User: The target is 7,8-dihydroneopterin aldolase from Flavobacteriaceae.

Target sequence: MGKIILKNVRCYSFHGCLKEESIVGSDYLVNLKVWGDLKKSASSDELADTIDYVLLNHIIKTEMSKPSKLLETVAQRINEKIFQKEPRVTKSVVTITKVCPPINGDVEGVSVKLKKKRDSKF

Starting minibinder: NNNSSESPAYRKLQRKRSKRRIRILFKLVLGEGVDGEKLLDQFLGDPKGMIEWIKSVEASPKKNLFKNQLVQIMRQLSRLL

Folding the sequences together gives this model.
Amino acid sequence: MGKIILKNVRCYSFHGCLKEESIVGSDYLVNLKVWGDLKKSASSDELADTIDYVLLNHIIKTEMSKPSKLLETVAQRINEKIFQKEPRVTKSVVTITKVCPPINGDVEGVSVKLKKKRDSKF
Amino acid sequence: NNNSSESPAYRKLQRKRSKRRIRILFKLVLGEGVDGEKLLDQFLGDPKGMIEWIKSVEASPKKNLFKNQLVQIMRQLSRLL
């Protein structure tokens, strides 16, 4: 149907497998695309009828504030919370980028991308 | 340099975060005996010295997992000075 995109949500978070990452923290960029039916809200102009991107941003900020070792663990939590809190979402794609990761190499960022689709009824 | 529409509180938070991270990263990259706060204060008073130091760290063959992160945060801070 339609989609809502949150582009480069800036997070400062403490994910990672290295002990030092839990102390220093890192800059993260979260990119989110969610799909759902926007026809009703487009007609009604009512906030209650739409997929609220303020809610989506809050879910991202909240889950990113809970440290994990792996980025796919956080990405899975974000997708699960989106589906739990917004039934109108049929598909969600989250990409989490750790900026300037602590690795041997001049790497601008490392990204994990996870997709979730709502289960088919039939 | 701080004419952003973002709140002054947010900009202050970001500078505080960068300075905290740099103090810790100095110890991780240069050794635990380094006084990270004193070294940071020295660079804040000497922007040209900061830039030259960044270049020397980049050129160093010494391997350290946090070297690139330190360099990038130092560069970001230098652009705010």

Expert: These structures and binding effects are model predictions, so experiments might show something different.

User: Binder Leu65, in helix 4, rests on target Pro102 and Ile103 and shares a backbone hydrogen bond with the latter. What does Leu65 to Phe do?

Expert: The variant is predicted to bind far worse, so the starting design remains the incumbent, the best so far. No reliable binding pose emerges, perhaps because a rigid ring is too bulky for this target loop.

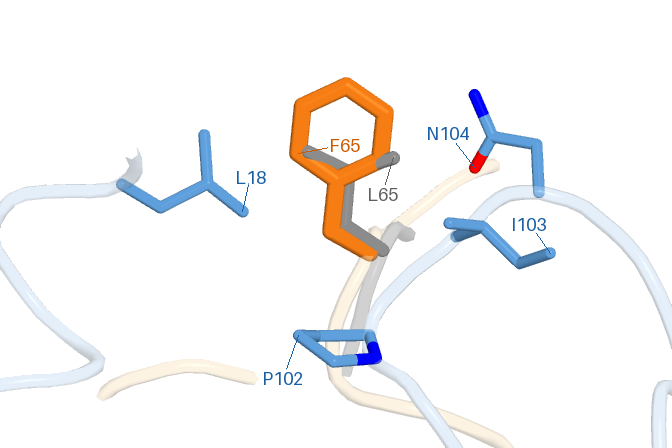
Leu65 to Phe near target Pro102 and Ile103, with the old side chain gray, the new one orange and target residues blue. Dashes in these pictures mark polar contacts in a single prediction; some don't hold up in repeat predictions, and the text doesn't count them.

User: In helix 1, binder Arg21 lies against target Tyr12 and Val24, hydrogen-bonds to the Gly25 backbone and forms a salt bridge with Asp27. What about Arg21 to Val?

Expert: It ranks far worse. Valine only grazes target Tyr12 and Val24, and binder Arg20 and Leu65 lose their hydrogen bonds to the target backbone. A short, nonpolar side chain probably lacks both the reach and the hydrogen-bond donor this site favors.

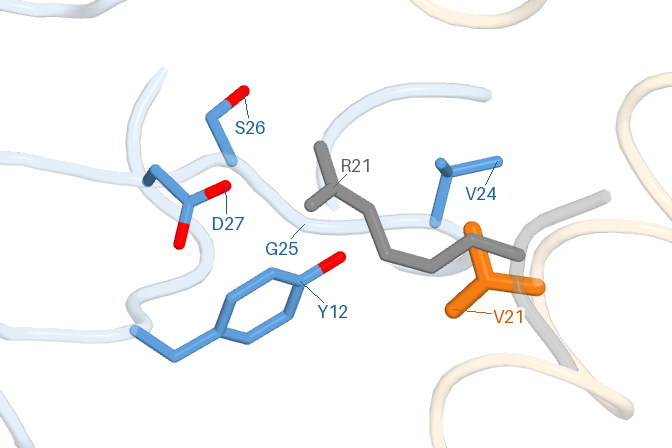
Arg21 to Val beside target Tyr12, Val24, Gly25 and Asp27.

User: Binder Tyr10 brushes target Arg10, while binder Gln76 has no lasting contact. How do Tyr10 to Asp and Gln76 to Lys fare together?

Expert: The pair scores above the incumbent, and both are kept. Asp10 has no stable partner, Lys76 just reaches target Asp27, and binder Leu65 gains contact with target Asn104. Better charge matching may help, but neither mutation can be credited alone.

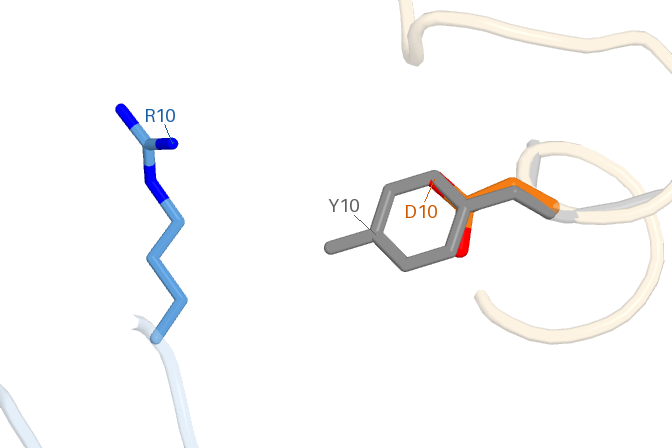
Tyr10 to Asp near target Arg10.

User: Binder Arg20 hydrogen-bonds to target Tyr12 and the Ile23 backbone, and binder Ile24 sits against target Val24. What happens with Arg20 to Met plus Ile24 to Phe?

Expert: The modelled interface deteriorates sharply, and the binder cannot be placed with confidence. Methionine cannot replace arginine's hydrogen bonds, and phenylalanine may crowd the surface; either could be responsible.

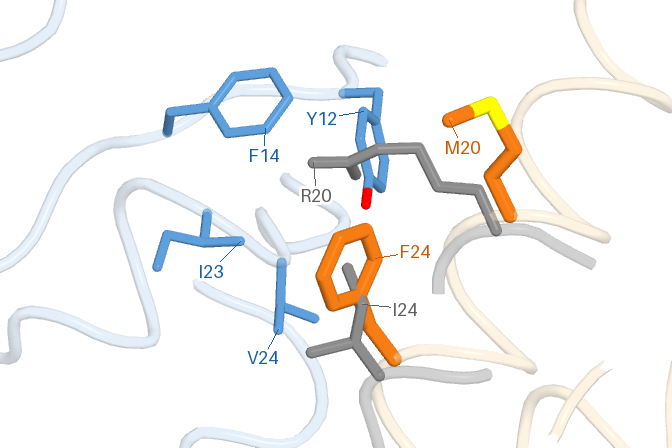
Arg20 to Met and Ile24 to Phe near target Tyr12, Ile23 and Val24.

User: Binder Arg21 retains its contacts and now also bonds to the backbone of target Val24. How does Arg21 to Phe compare?

Expert: It is computed to be strongly unfavorable, with no dependable pose. The ring offers neither hydrogen bonds nor charge, which suggests that hydrophobic bulk is insufficient here.

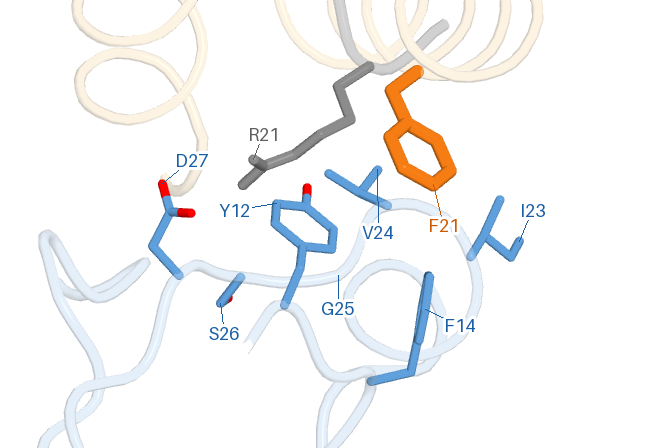
Arg21 to Phe among target Tyr12, Val24, Gly25 and Asp27.

User: What about binder Ile24 to Met, where isoleucine leans on target Val24?

Expert: This scores far below the incumbent. Methionine touches both target Ile23 and Val24, but binder Arg20 and Arg21 lose their respective hydrogen bonds to those residues' backbones. The longer side chain may gain its contact by displacing its neighbors.

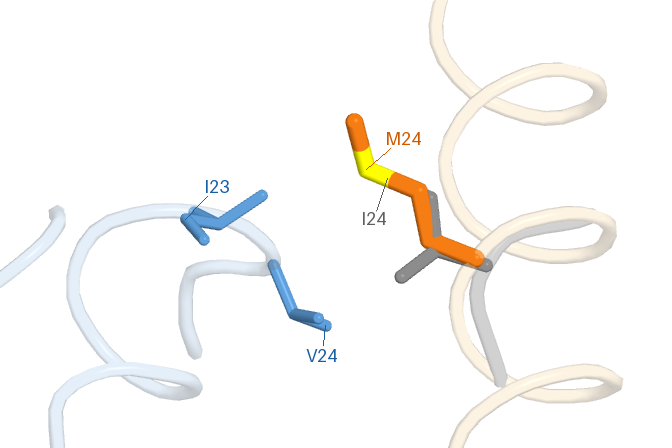
Ile24 to Met beside target Ile23 and Val24.

User: Binder Phe66 lies against target Glu20 and Pro102. What does Phe66 to Ile do?

Expert: The variant is predicted to bind worse. Isoleucine keeps target Glu20 but loses Pro102, and binder Arg21 gives up its bonds to the target backbone, although some contacts form elsewhere. The larger ring probably spans this patch more easily.

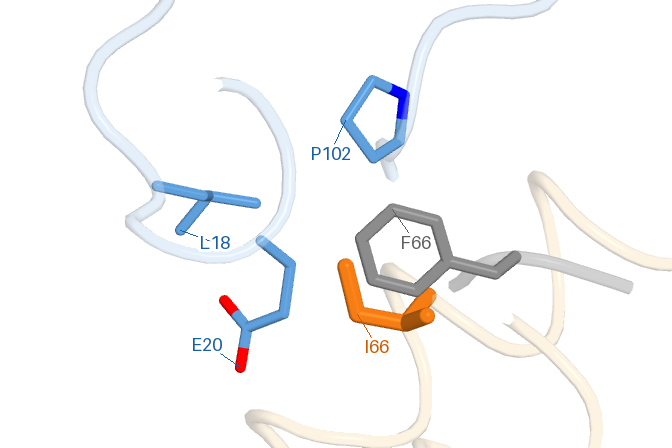
Phe66 to Ile near target Leu18, Glu20 and Pro102.

User: And binder Arg21 to Asp, replacing the side chain that meets target Tyr12, Val24, Gly25 and Asp27?

Expert: It ranks far worse and yields no trustworthy pose. Aspartate is short, cannot donate side-chain hydrogen bonds and would probably be repelled by target Asp27.

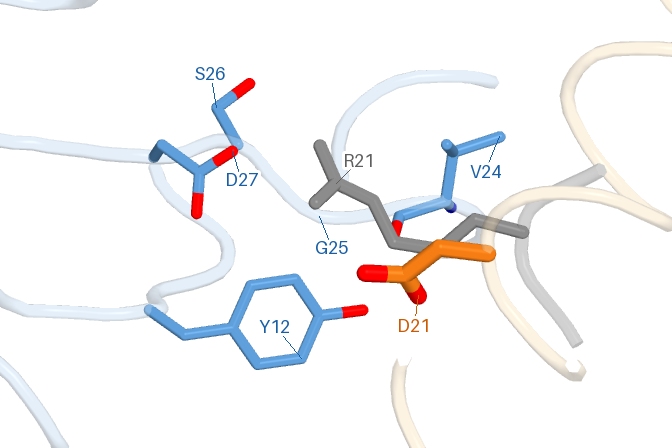
Arg21 to Asp, laid onto the earlier design's pose, near target Tyr12, Gly25 and Asp27.

User: Binder Arg17, in helix 1, rests on target Tyr12. What follows from Arg17 to Asp?

Expert: The modelled interface deteriorates greatly. Aspartate makes no lasting contact, and binder Arg21 and Gln69 lose their bonds to the backbones of target Gly25 and Cys100, respectively. Arginine's long side chain likely covers the tyrosine ring in a way a small carboxylate cannot.

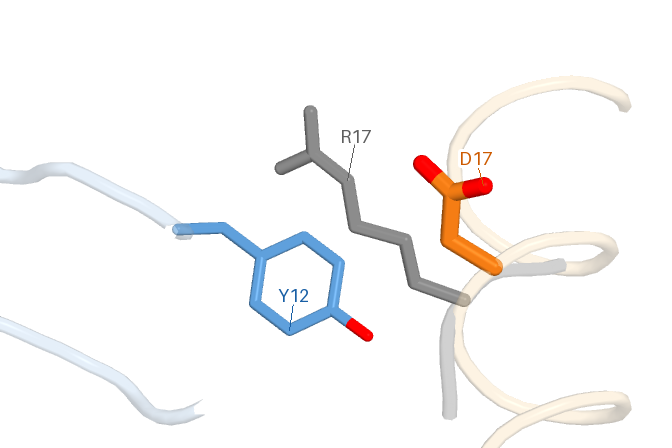
Arg17 to Asp beside target Tyr12.

User: Binder Lys62, in helix 4, has no regular partner on the target. How does Lys62 to Tyr fare?

Expert: It is computed to be favorable and joins the incumbent. Tyrosine lies against target Glu20 and hydrogen-bonds to it, while binder Asn64 gains a bond to target Asn104. A ring tipped with a hydroxyl seems to suit the glutamate, apparently outweighing binder Arg21's loss of bonds to the target backbone.

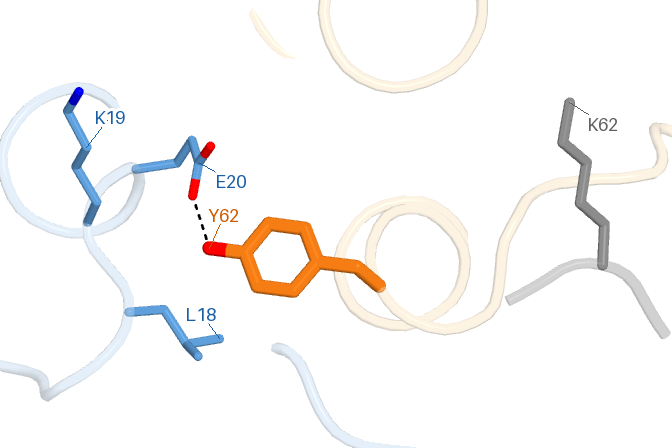
Lys62 to Tyr, with the old binder laid onto the new pose, near target Leu18, Lys19 and Glu20.

User: Binder Gln69 hydrogen-bonds to the backbone of target Cys100 and touches Pro102. What about Gln69 to Ile?

Expert: That variant is predicted to bind much worse. Isoleucine sits against target Pro101 and Pro102 without the hydrogen bond, and binder Asn64 and Phe66 lose contacts with the same loop. Nonpolar contact appears to be a poor substitute for a polar anchor.

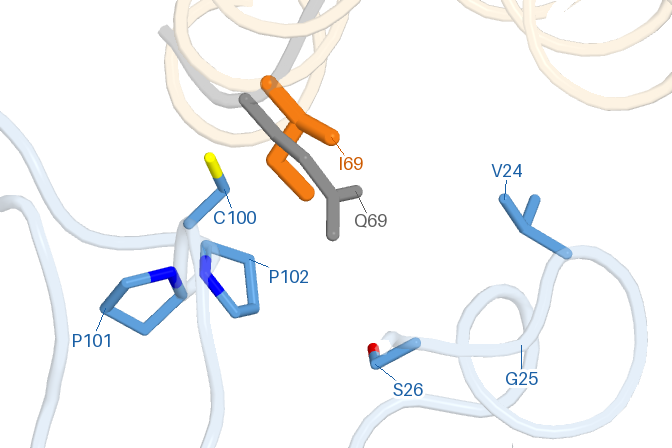
Gln69 to Ile near target Cys100, Pro101 and Pro102.

User: Binder Glu6, in a loop, forms a salt bridge with target Arg10, and binder Tyr62 holds target Glu20. What happens with Glu6 to Leu and Tyr62 to Ser?

Expert: Together they score below the incumbent. Neither new residue keeps a steady hold on the target. Leucine lacks the charge and serine probably lacks the reach, but their shares of the loss cannot be separated.

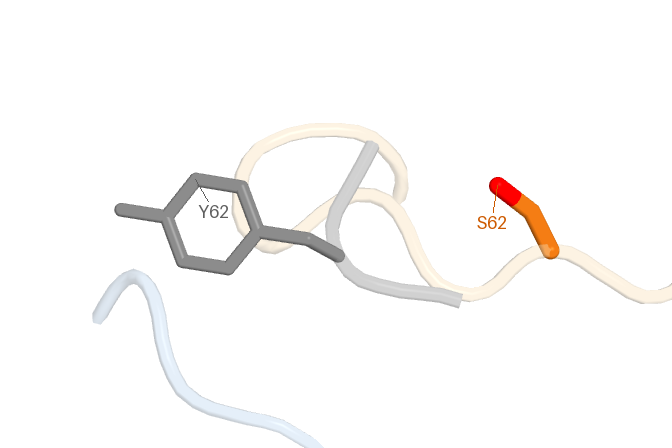
Tyr62 to Ser, with the old binder laid onto the new pose and no target residue close enough to draw.

User: Binder Arg21 now touches target Tyr12 and Val24 and pairs with Asp27. What does Arg21 to Gln do?

Expert: The modelled interface improves, making this the incumbent. Glutamine still touches target Tyr12 and Val24, and hydrogen-bonds to Tyr12 and the Gly25 backbone. Binder Lys76 takes over the salt bridge with target Asp27, and binder Gln72 bonds to target Asp106. Position 21 thus seems to need a fairly long hydrogen-bond donor, with charge dispensable when another residue supplies it.

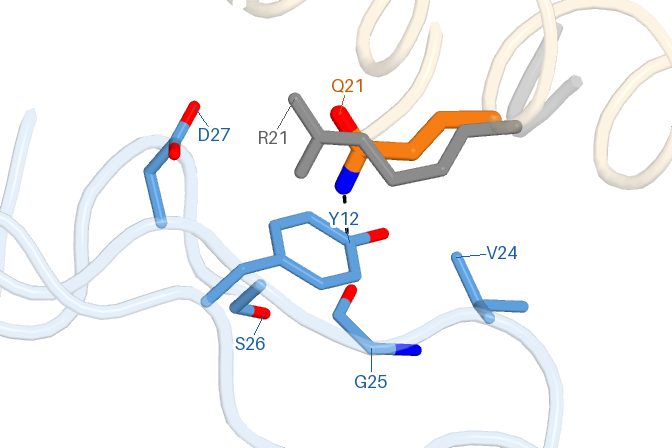
Arg21 to Gln beside target Tyr12, Val24, Gly25 and Asp27.

User: Binder Tyr62 engages target Glu20, and binder Leu65 rests on target Pro102, Ile103 and Asn104. How about Tyr62 to Lys with Leu65 to Ile?

Expert: The combination ranks far worse. Lysine finds no stable contact. Isoleucine touches target Leu18 and Asn104 and makes a backbone hydrogen bond with Ile103, but leaves Pro102. Undoing the favorable tyrosine probably contributes, while the cost of isoleucine's different branching is not isolated.

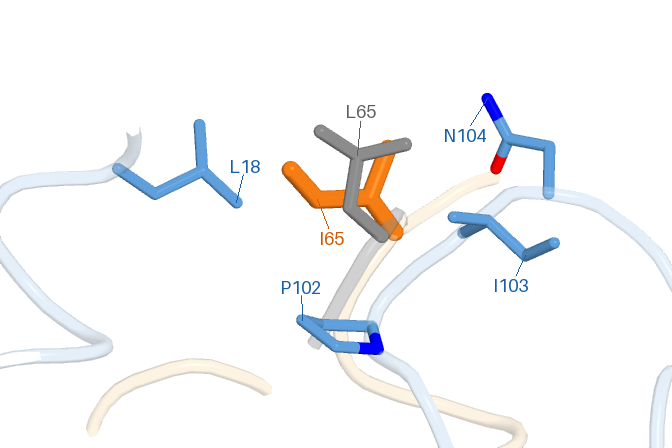
Leu65 to Ile near target Leu18, Pro102, Ile103 and Asn104.

User: Binder Gln69 bonds to the backbone of target Cys100 and now lies against both Pro101 and Pro102. What about Gln69 to Thr?

Expert: It is computed to be unfavorable. Threonine hydrogen-bonds to the backbones of target Cys100 and Pro101 but no longer packs against the prolines, and binder Asn64 and Gln72 lose their bonds to target Asn104 and Asp106. Glutamine's length probably lets it bond and pack at once.

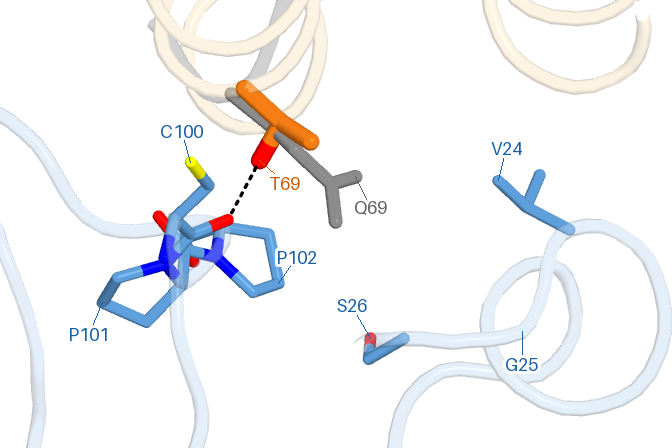
Gln69 to Thr near target Cys100, Pro101 and Pro102.

User: Binder Gln21 contacts target Tyr12, Val24 and Gly25, while binder Tyr62 bonds to target Glu20. What do Gln21 to Ile and Tyr62 to Asn do?

Expert: They score far below the incumbent, and the pose shifts. Isoleucine touches target Tyr12 and Val24 without hydrogen bonds, asparagine has no steady partner, and binder Arg20 loses its bonds to the target backbone. Both mutations remove polar contacts, so either may contribute.

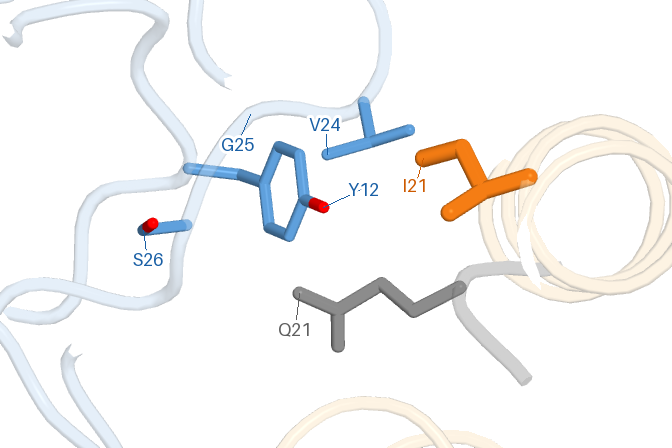
Gln21 to Ile beside target Tyr12, Val24 and Gly25.

User: Which design ranks best overall?

Expert: The one carrying Tyr10 to Asp, Arg21 to Gln, Lys62 to Tyr and Gln76 to Lys. It is predicted to bind far better than the start, with a confidently modelled interface.

Final sequence: NNNSSESPADRKLQRKRSKRQIRILFKLVLGEGVDGEKLLDQFLGDPKGMIEWIKSVEASPYKNLFKNQLVQIMRKLSRLL

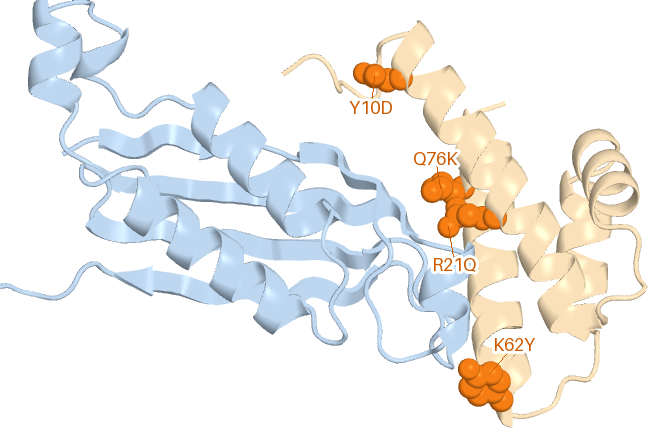
The final complex, with the target pale blue, the binder pale orange and side chains that differ from the start as orange spheres.

User: What does this target want from a binder?

Expert: The predictions favor two helices that combine packing with hydrogen bonds, often to the target backbone. In binder helix 1, that means long polar side chains: Arg17 on target Tyr12, Arg20 at the backbone of target Ile23 and Val24, and Gln21 linking target Tyr12 and Gly25.

In binder helix 4, they favor aromatic Tyr62 and Phe66 around target Glu20, with aliphatic Leu65 and the amide of Gln69 along the target loop from Cys100 to Asn104. The binder's positive Arg75 and Lys76 pair with target Asp106 and Asp27, though neither is varied alone.

They disfavor acidic residues at binder positions 17 and 21, hydrophobic ones at 21 and 69, the smaller replacements tried at 66 and 69, methionine at 24 and phenylalanine at 65. Above all, they argue against trading a well-placed hydrogen bond for hydrophobic contact alone.